Designing an antibody Fv against EspC

The target is the excreted virulence factor EspC from Nocardia: MGISIAVQNQIHELVRSFHGPVATTLAEMALEAPTGTMLGGIHAYADTMFNSYQLTLLLDELSKTVTRNEREDEVVHVLREAARDAIDRHGYLWFSGD

The starting heavy and light chains, each numbered sequentially: VH: EVQLVESGGGLVQPKGSLKLSCAASGFTRPAPYLNWVRQAPGKGLEWVARIFKYMGSGVTYYADSVKDRFTISRDDSQSMLYLQMNNLKTEDTAMYYCVRDNFKYWGQGTSVTVSS VL: DIQMTQSPASLSASVGETVTITCRASGNIYSALAWFQQKQGKSPQLLVYNADTLQDGVPSRFSGSGSGTQYSLKINSLQPEDFGSYYCQHDFEDPVTFGGGTKLEIK

In silico complex, binder last:
């Protein structure tokens, strides 16, 4: 019940996936995010893919994001790790909403 | 009423093969994640394999202890989960459970005994 | 791979006592931790998910807590039906792993 995160390589093969409470909290953060932010562009009820350029924008946005609690801090840490992993592979992040 | 029913267990000799099945009923949606978990007699739980849908395809993961010997598969049109077990070892002797929905729903298990 | 270290392996306690079972993960699992109860001869049953959320129908004397790499299951005011085996399990990323289990016996 949330947005799961998958790291894809350059040919869209699954490398890693992340589950649990971070997925639930990410969905809440995405639904509350302002229009026009990278975070707000992640769909809670559909699939979203960010390429490496979009991930650099996401990382910059996350560096300026003020979190409200520990759960949101955890999401930011996981997103940063996942985004860097995807960028290093010339790949993508796939967000699966439900 | 939701239900998971495993079948296909039995007695088999080492290096033999066996295919386990799990029939799901009463669920309103296909499971994104399906798992096999086993428990050797008197021992703890051991995760065996997972299959989930990713971009329309099934992606599989295996415990190191069964990798290259076991194959997990699913048939969503029939609400079935399978575990093909090849080159069986005595260490594979266990109760095998079908598990879905983030480990919320467990079947009653099917017993596999690998013995000479 | 993330390994789960569960302690104690066995525990004896009396009805009415409070007990705590712990799990340590070898890496951060971001509260993607579940606790299961297994009574002899039965399938495991989910008690707690997301570290601290009780599954529907589980008595409030059960509680989960923790974050990061350290997690606990607490059972207040033990009842006769609480004995059996308990397992922790993470599902943060693949592969999924279980703790070694705790056998809870009544004195």
């Amino acid at each position: 019940m949330g947005i799961s995160i998958a790291v894809q390589n350059q040919i869209h093969e699954l490398v890693r996936s992340f589950h649990g409470p971070v997925a639930t909290t990410l969905a809440e953060m995405a639904l509350e995010a302002p229009t026009g932010t990278m975070l707000g562009g992640i769909h809670a009820y559909a699939d979203t893919m960010f390429n490496s350029y979009q991930l650099t924008l996401l990382l910059d946005e996350l560096s300026k994001t003020v979190t409200r609690n520990e759960r949101e801090d955890e999401v930011v840490h996981v997103l940063r790790e996942a985004a860097r992993d995807a960028i290093d592979r010339h790949g993508y992040l796939w967000f699966s909403g439900d | 009423e939701v239900q998971l029913v495993e079948s296909g267990g039995g007695l088999v000799q080492p290096k033999g093969s066996l295919k386990l099945s799990c029939a799901a009923s009463g669920f309103t949606r296909p499971a994104p994640y399906l798992n096999w978990v086993r428990q050797a007699p008197g021992k703890g739980l051991e995760w065996v394999a997972r299959i989930f849908k990713y971009m329309g395809s099934g992606v599989t993961y295996y415990a190191d202890s069964v990798k290259d010997r076991f194959t997990i598969s699913r048939d969503d049109s029939q609400s079935m989960l399978y575990l093909q077990m090849n080159n069986l070892k005595t260490e594979d002797t266990a109760m095998y459970y079908c598990v879905r929905d983030n480990f919320k729903y467990w079947g009653q298990g099917t017993s596999v005994t690998v013995s000479s | 791979d993330i390994q789960m270290t569960q302690s104690p392996a066995s525990l004896s306690a009396s009805v009415g006592e409070t007990v705590t079972i712990t799990c340590r993960a070898s890496g951060n699992i971001y509260s993607a931790l579940a606790w299961f109860q297994q009574k002899q001869g039965k399938s495991p049953q989910l008690l707690v998910y997301n570290a601290d959320t009780l599954q529907d129908g589980v008595p409030s004397r059960f509680s989960g807590s923790g974050s990061g790499t350290q997690y606990s299951l607490k059972i207040n005011s033990l009842q006769p039906e609480d004995f059996g085996s308990y397992y922790c399990q993470h599902d943060f990323e693949d592969p999924v792993t279980f703790g070694g289990g705790t056998k809870l016996e009544i004195k």

Every structure here is computed, and every verdict on binding comes from a prediction of the interface, not from a measurement.

1. The first candidate makes the replacement light F92->W, in CDR-L3, and it is far less likely to bind, by the model. The phenylalanine rests against target F18 and V78, while its backbone hydrogen-bonds to the backbone of target H19. With tryptophan, the model cannot place the antibody with confidence. The larger ring may crowd this hydrophobic spot. The starting design remains the running best.

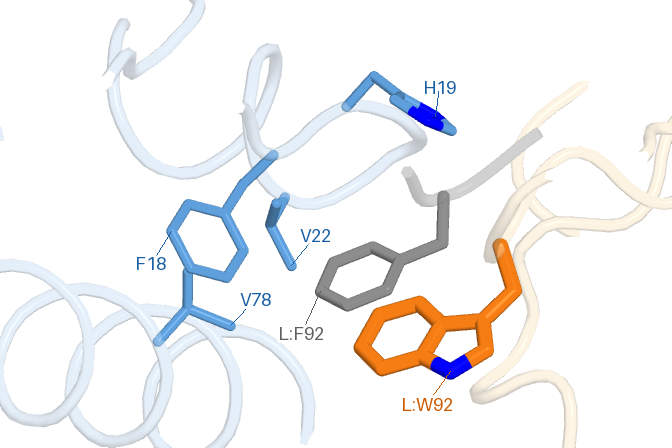
Light F92->W beside target F18, H19, V22 and V78, with the old side chain in gray, the new one in orange and target residues in blue. Throughout, dashed lines are the polar contacts of just the one model drawn; some don't hold up in repeat predictions, and the text doesn't count them.

2. Next come heavy Y33->N in CDR-H1 and light D91->P in CDR-L3, a pair predicted to be very harmful. The tyrosine lies against target H19 and hydrogen-bonds to it, while the aspartate only grazes target H19 and G20. The candidate has no reliable pose. Losing the ring could matter, as could stiffening the loop with proline, but we cannot separate the two.

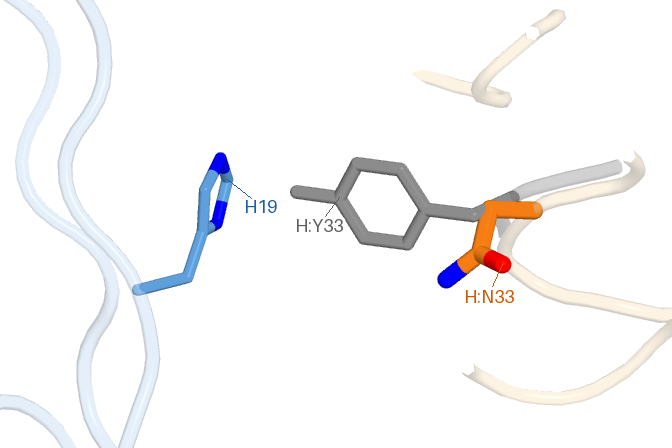
Heavy Y33->N near target H19, with the variant laid onto the earlier design's pose.

3. Light A32->L, in CDR-L1, leaves the antibody much less likely to bind, by the model. The alanine just brushes target H19, G20 and P21, and with leucine no convincing complex emerges. A slight contact need not mean spare room: the target's backbone probably passes too close for a branched side chain.

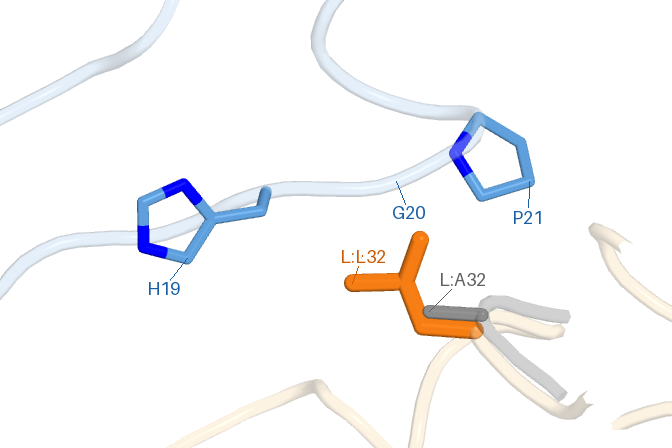
Light A32->L near target H19, G20 and P21, with the variant laid onto the earlier design's pose.

4. Heavy L34->M, in CDR-H1, is predicted to be harmless, leaving things about where they are. Neither side chain makes lasting contact with the target, so trading one hydrophobic residue for another plausibly changes little. We keep the leucine.

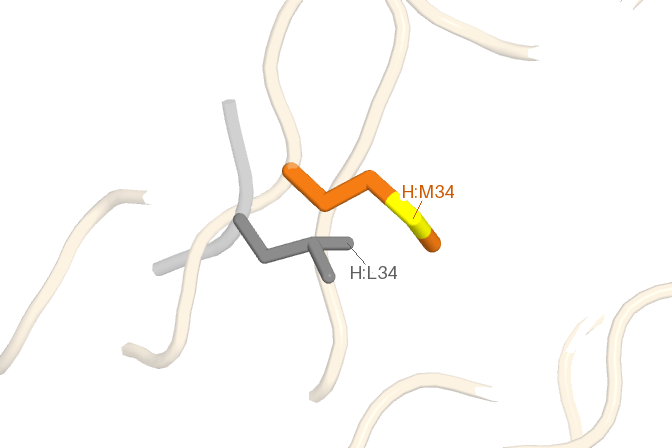
Heavy L34->M, with no target residue close enough to draw.

5. This candidate combines heavy F52->Q in CDR-H2 with light E93->D in CDR-L3, and the prediction is that it is harmful. The phenylalanine's contact with target L14 gives way to a hydrogen bond from glutamine to target S96. Heavy Y54 also leaves target L14, while heavy Y33 gains a hydrogen bond to target S4. The shorter acid at light 93 keeps the salt bridge with target R16 and adds contact with target F18. Uncovering the leucine seems the likelier cost, though neither replacement is tested alone. Both are dropped.

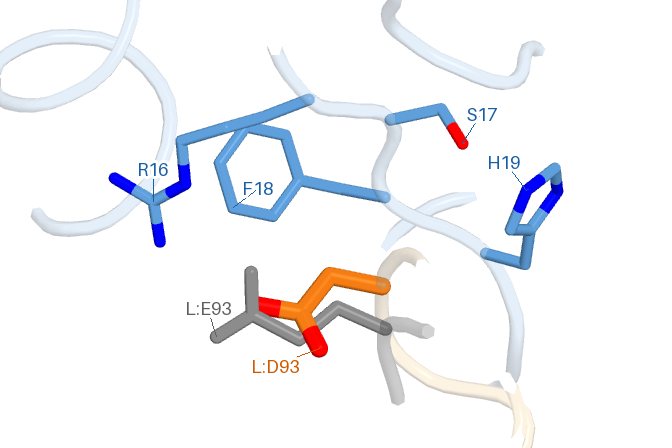
Light E93->D beside target R16, S17, F18 and H19.

6. With light Y30->K, in CDR-L1, binding becomes far less likely, by the model. The tyrosine lies across target V22, E74 and V78, all on helices, and the lysine candidate cannot be positioned confidently. Lysine could in principle pair with the glutamate, but a flexible, charged chain is presumably a poor cover for the valines.

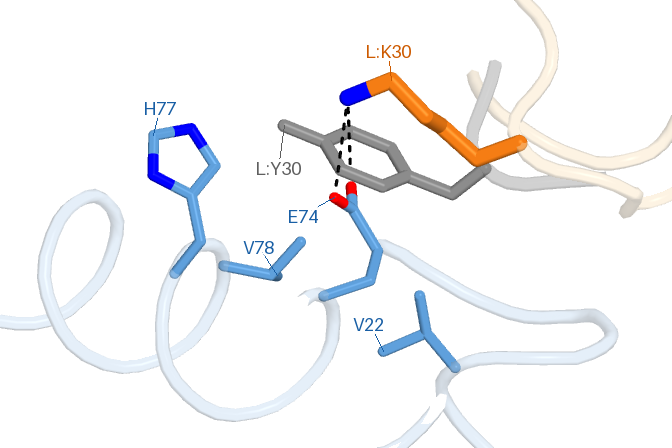
Light Y30->K beside target V22, E74, H77 and V78.

7. One position along, light S31->R is predicted to be helpful. The serine hydrogen-bonds to target R71. Arginine gives up that bond, lies along target P21 and R71, and forms a salt bridge with target E74. It does bring a positive charge close to target R71, but the salt bridge and added packing apparently outweigh the repulsion. This candidate becomes the running best.

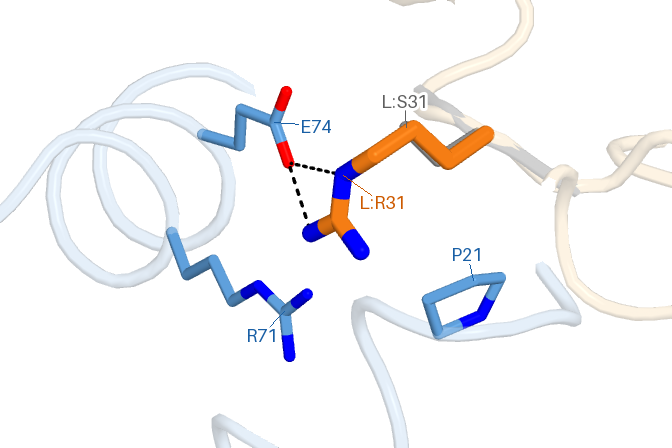
Light S31->R beside target P21, R71 and E74.

8. Heavy Y54->S, in CDR-H2, makes the antibody more likely to bind, by the model. The tyrosine hydrogen-bonds to target Q8 and sits against target Q8, L14 and W94, whereas serine merely skims target D47. But look at the neighbors. Heavy M55 now meets target A6 and makes a backbone hydrogen bond to target Q8, and heavy F52 reaches target H19. Meanwhile heavy V59 leaves target L14, and light R31 leaves target P21. Removing the bulky ring may let the loop settle against the target's strand. The running best now carries this serine along with light R31.

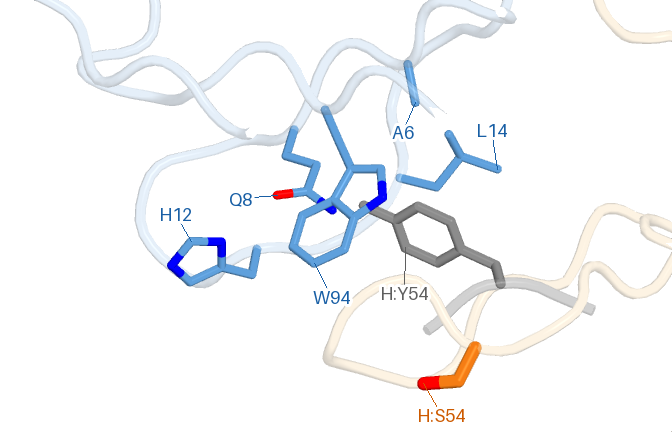
Heavy Y54->S with target A6, Q8, H12, L14 and W94.

9. Now two tyrosines lose their hydroxyls, through heavy Y33->F and light Y30->F, and the result is predicted to be strongly harmful. Locally, things look fine. Heavy F33 sits firmly against target H19, which the tyrosine by now hardly reaches, and light F30 keeps the old contacts and adds target H77. Heavy R50 and light D91 also close on target H19, and light D94 hydrogen-bonds to the backbone of target S17. However, heavy F52 loses target L14, and heavy M55 loses target A6 and Q8. The cost may lie in CDR-H2, but we cannot assign it to either replacement, and we keep neither.

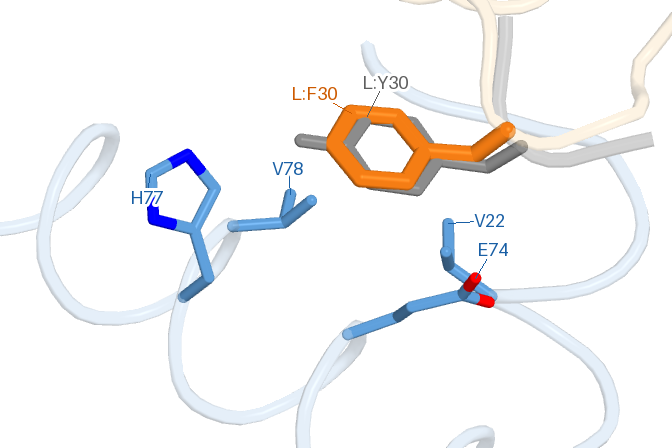
Light Y30->F beside target V22, E74, H77 and V78.

10. Light F92->Y adds a hydroxyl, and the candidate is far less likely to bind, by the model. Tyrosine retains target F18 and the backbone bond to target H19, but loses target V78. Across the interface, heavy M55 lets go of target A6 and Q8, and heavy S57 loses its hydrogen bond to the backbone of target H12. As with tryptophan, the site seems intolerant of anything larger or more polar than phenylalanine, which stays.

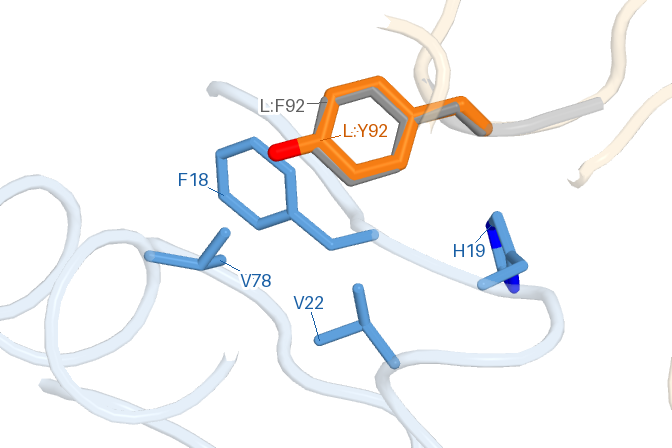
Light F92->Y beside target F18, H19, V22 and V78.

11. The replacement heavy G58->Y, in CDR-H2, is predicted to be harmful. Neither residue holds a steady contact with the target, so the effect looks indirect. Heavy V59 regains target L14, but heavy F52 loses target H19, and heavy M55 loses target A6 and Q8. Glycine may allow a loop shape that tyrosine disfavors. The running best is unchanged.

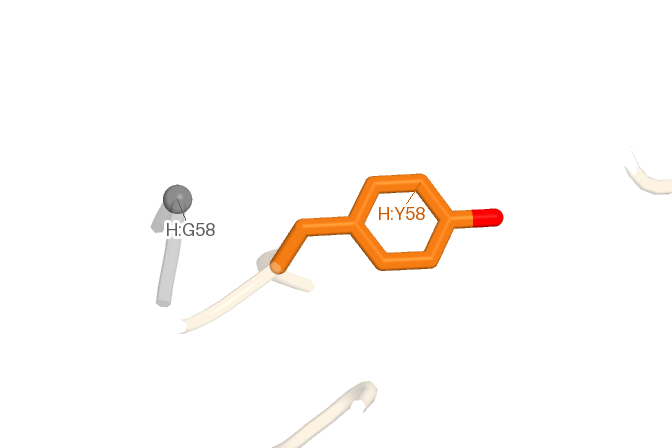
Heavy G58->Y, with the old binder laid onto the new pose and no target residue close enough to draw.

12. Pairing heavy R50->H in CDR-H2 with light R31->N makes binding much less likely, by the model. Heavy R50 is only at the fringe of target H19, while light R31 rests on target R71 and pairs with target E74. No trustworthy pose is found. Losing the salt bridge is a reasonable suspect, but this candidate alone cannot tell us.

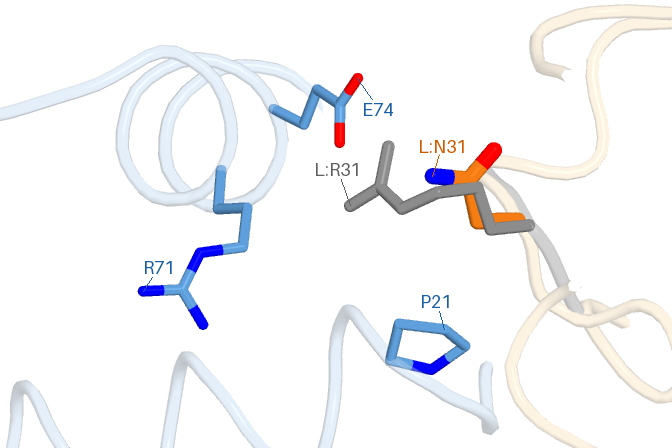
Light R31->N, from the paired replacement, beside target P21, R71 and E74.

13. Light R31->N on its own is predicted to be very harmful. Asparagine just grazes target P21, offering neither the arginine's salt bridge nor the original serine's hydrogen bond. Heavy M55 again loses target A6 and Q8, and heavy S57 loses target H12. So this replacement is enough for a large drop, perhaps because it loosens the hold on the helix. The effect of heavy H50 remains unknown, and both arginines stay.

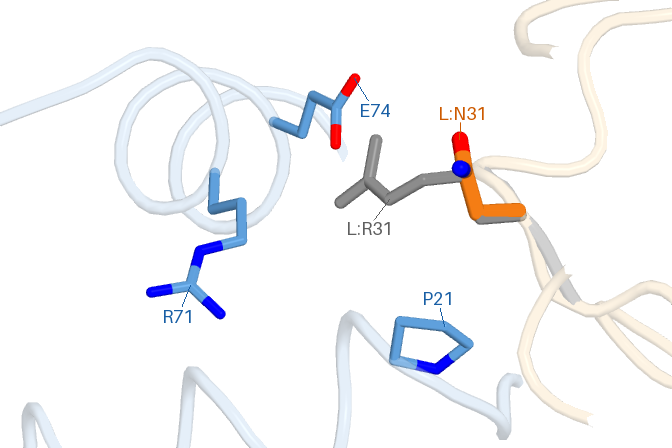
Light R31->N alone, beside target P21, R71 and E74.

14. With light F92->L, the model finds the antibody far less likely to bind. The phenylalanine's contacts with target F18, H19 and V78 give way to an uncertain pose. Leucine is hydrophobic, but smaller and not flat. Taken with tryptophan and tyrosine, it suggests that this site selects for the particular shape of a plain phenyl ring.

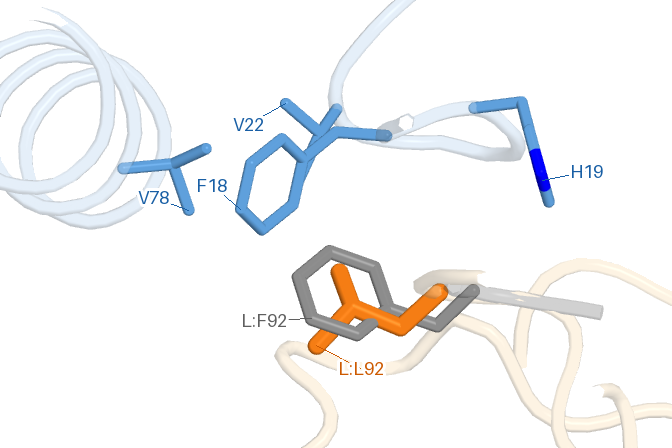
Light F92->L beside target F18, H19, V22 and V78.

15. Heavy P32->L, in CDR-H1, comes with light D91->P, and together they are predicted to be severely harmful. The heavy proline has no stable target contact, the light aspartate only brushes target H19 and G20, and the new complex cannot be modelled with confidence. Those contacts explain little, though moving prolines could reshape either loop. Light P91 now appears in two poor candidates, but never by itself.

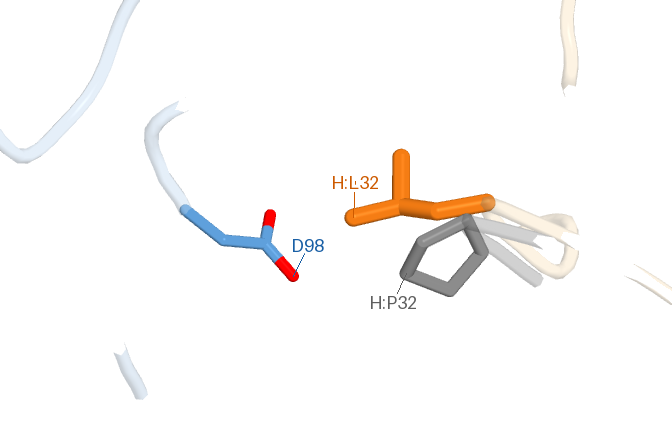
Heavy P32->L near target D98, with the variant laid onto the earlier design's pose.

16. Light N50->D in CDR-L2, together with light D94->E in CDR-L3, is predicted to be helpful. The aspartate at light 50 rests on target P21, just as the asparagine does. The glutamate at light 94 keeps the hydrogen bond to target S17 and adds one to target H19. Its longer reach is a plausible reason for the gain, although the new charge at light 50 may also contribute. Both replacements enter the running best.

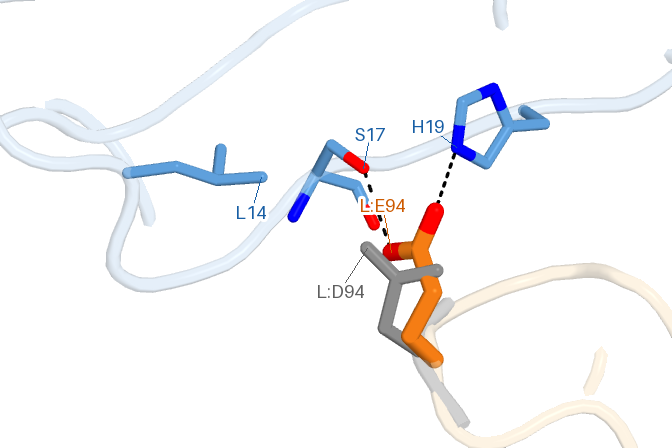
Light D94->E beside target L14, S17 and H19.

That candidate is the best overall, carrying heavy Y54->S and light S31->R, N50->D and D94->E. Its predicted interface is confident, and by the model it is far more likely to bind than the starting design.

Its sequences are: VH: EVQLVESGGGLVQPKGSLKLSCAASGFTRPAPYLNWVRQAPGKGLEWVARIFKSMGSGVTYYADSVKDRFTISRDDSQSMLYLQMNNLKTEDTAMYYCVRDNFKYWGQGTSVTVSS VL: DIQMTQSPASLSASVGETVTITCRASGNIYRALAWFQQKQGKSPQLLVYDADTLQDGVPSRFSGSGSGTQYSLKINSLQPEDFGSYYCQHDFEEPVTFGGGTKLEIK

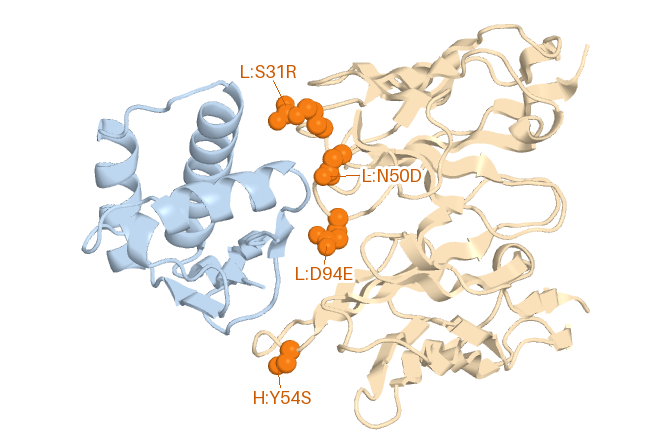
The final complex, with the target in pale blue, the antibody in pale orange and the side chains that differ from the start as orange spheres.

So what does this target want? On the light chain, the predictions favor phenylalanine at 92, against target F18, V22 and V78, with its backbone bonded to target H19. Beside it, they favor tyrosine at light 30 over the valines, arginine at light 31 reaching target E74, and a small residue at light 32. Acids complete the best design: light E93 pairs with target R16, light E94 bonds to target S17 and H19, and light D50 rests on target P21, though none is tested alone.

On the heavy chain, the predictions favor a small serine at 54 and glycine at 58. In that setting, heavy M55 meets target A6, Q8 and W94, heavy S57 bonds to the backbone of target I11 and H12, and the rings of heavy F52 and Y61 cover target L14.

They argue against tryptophan, tyrosine or leucine at light 92, lysine at light 30, asparagine at light 31, and added bulk at light 32 or heavy 58. With less certainty, they also discourage proline at light 91 and replacing heavy Y33 or F52. And they favor watching the whole interface, because several candidates that keep or add local contacts lose the hold of CDR-H2 on the target's strand.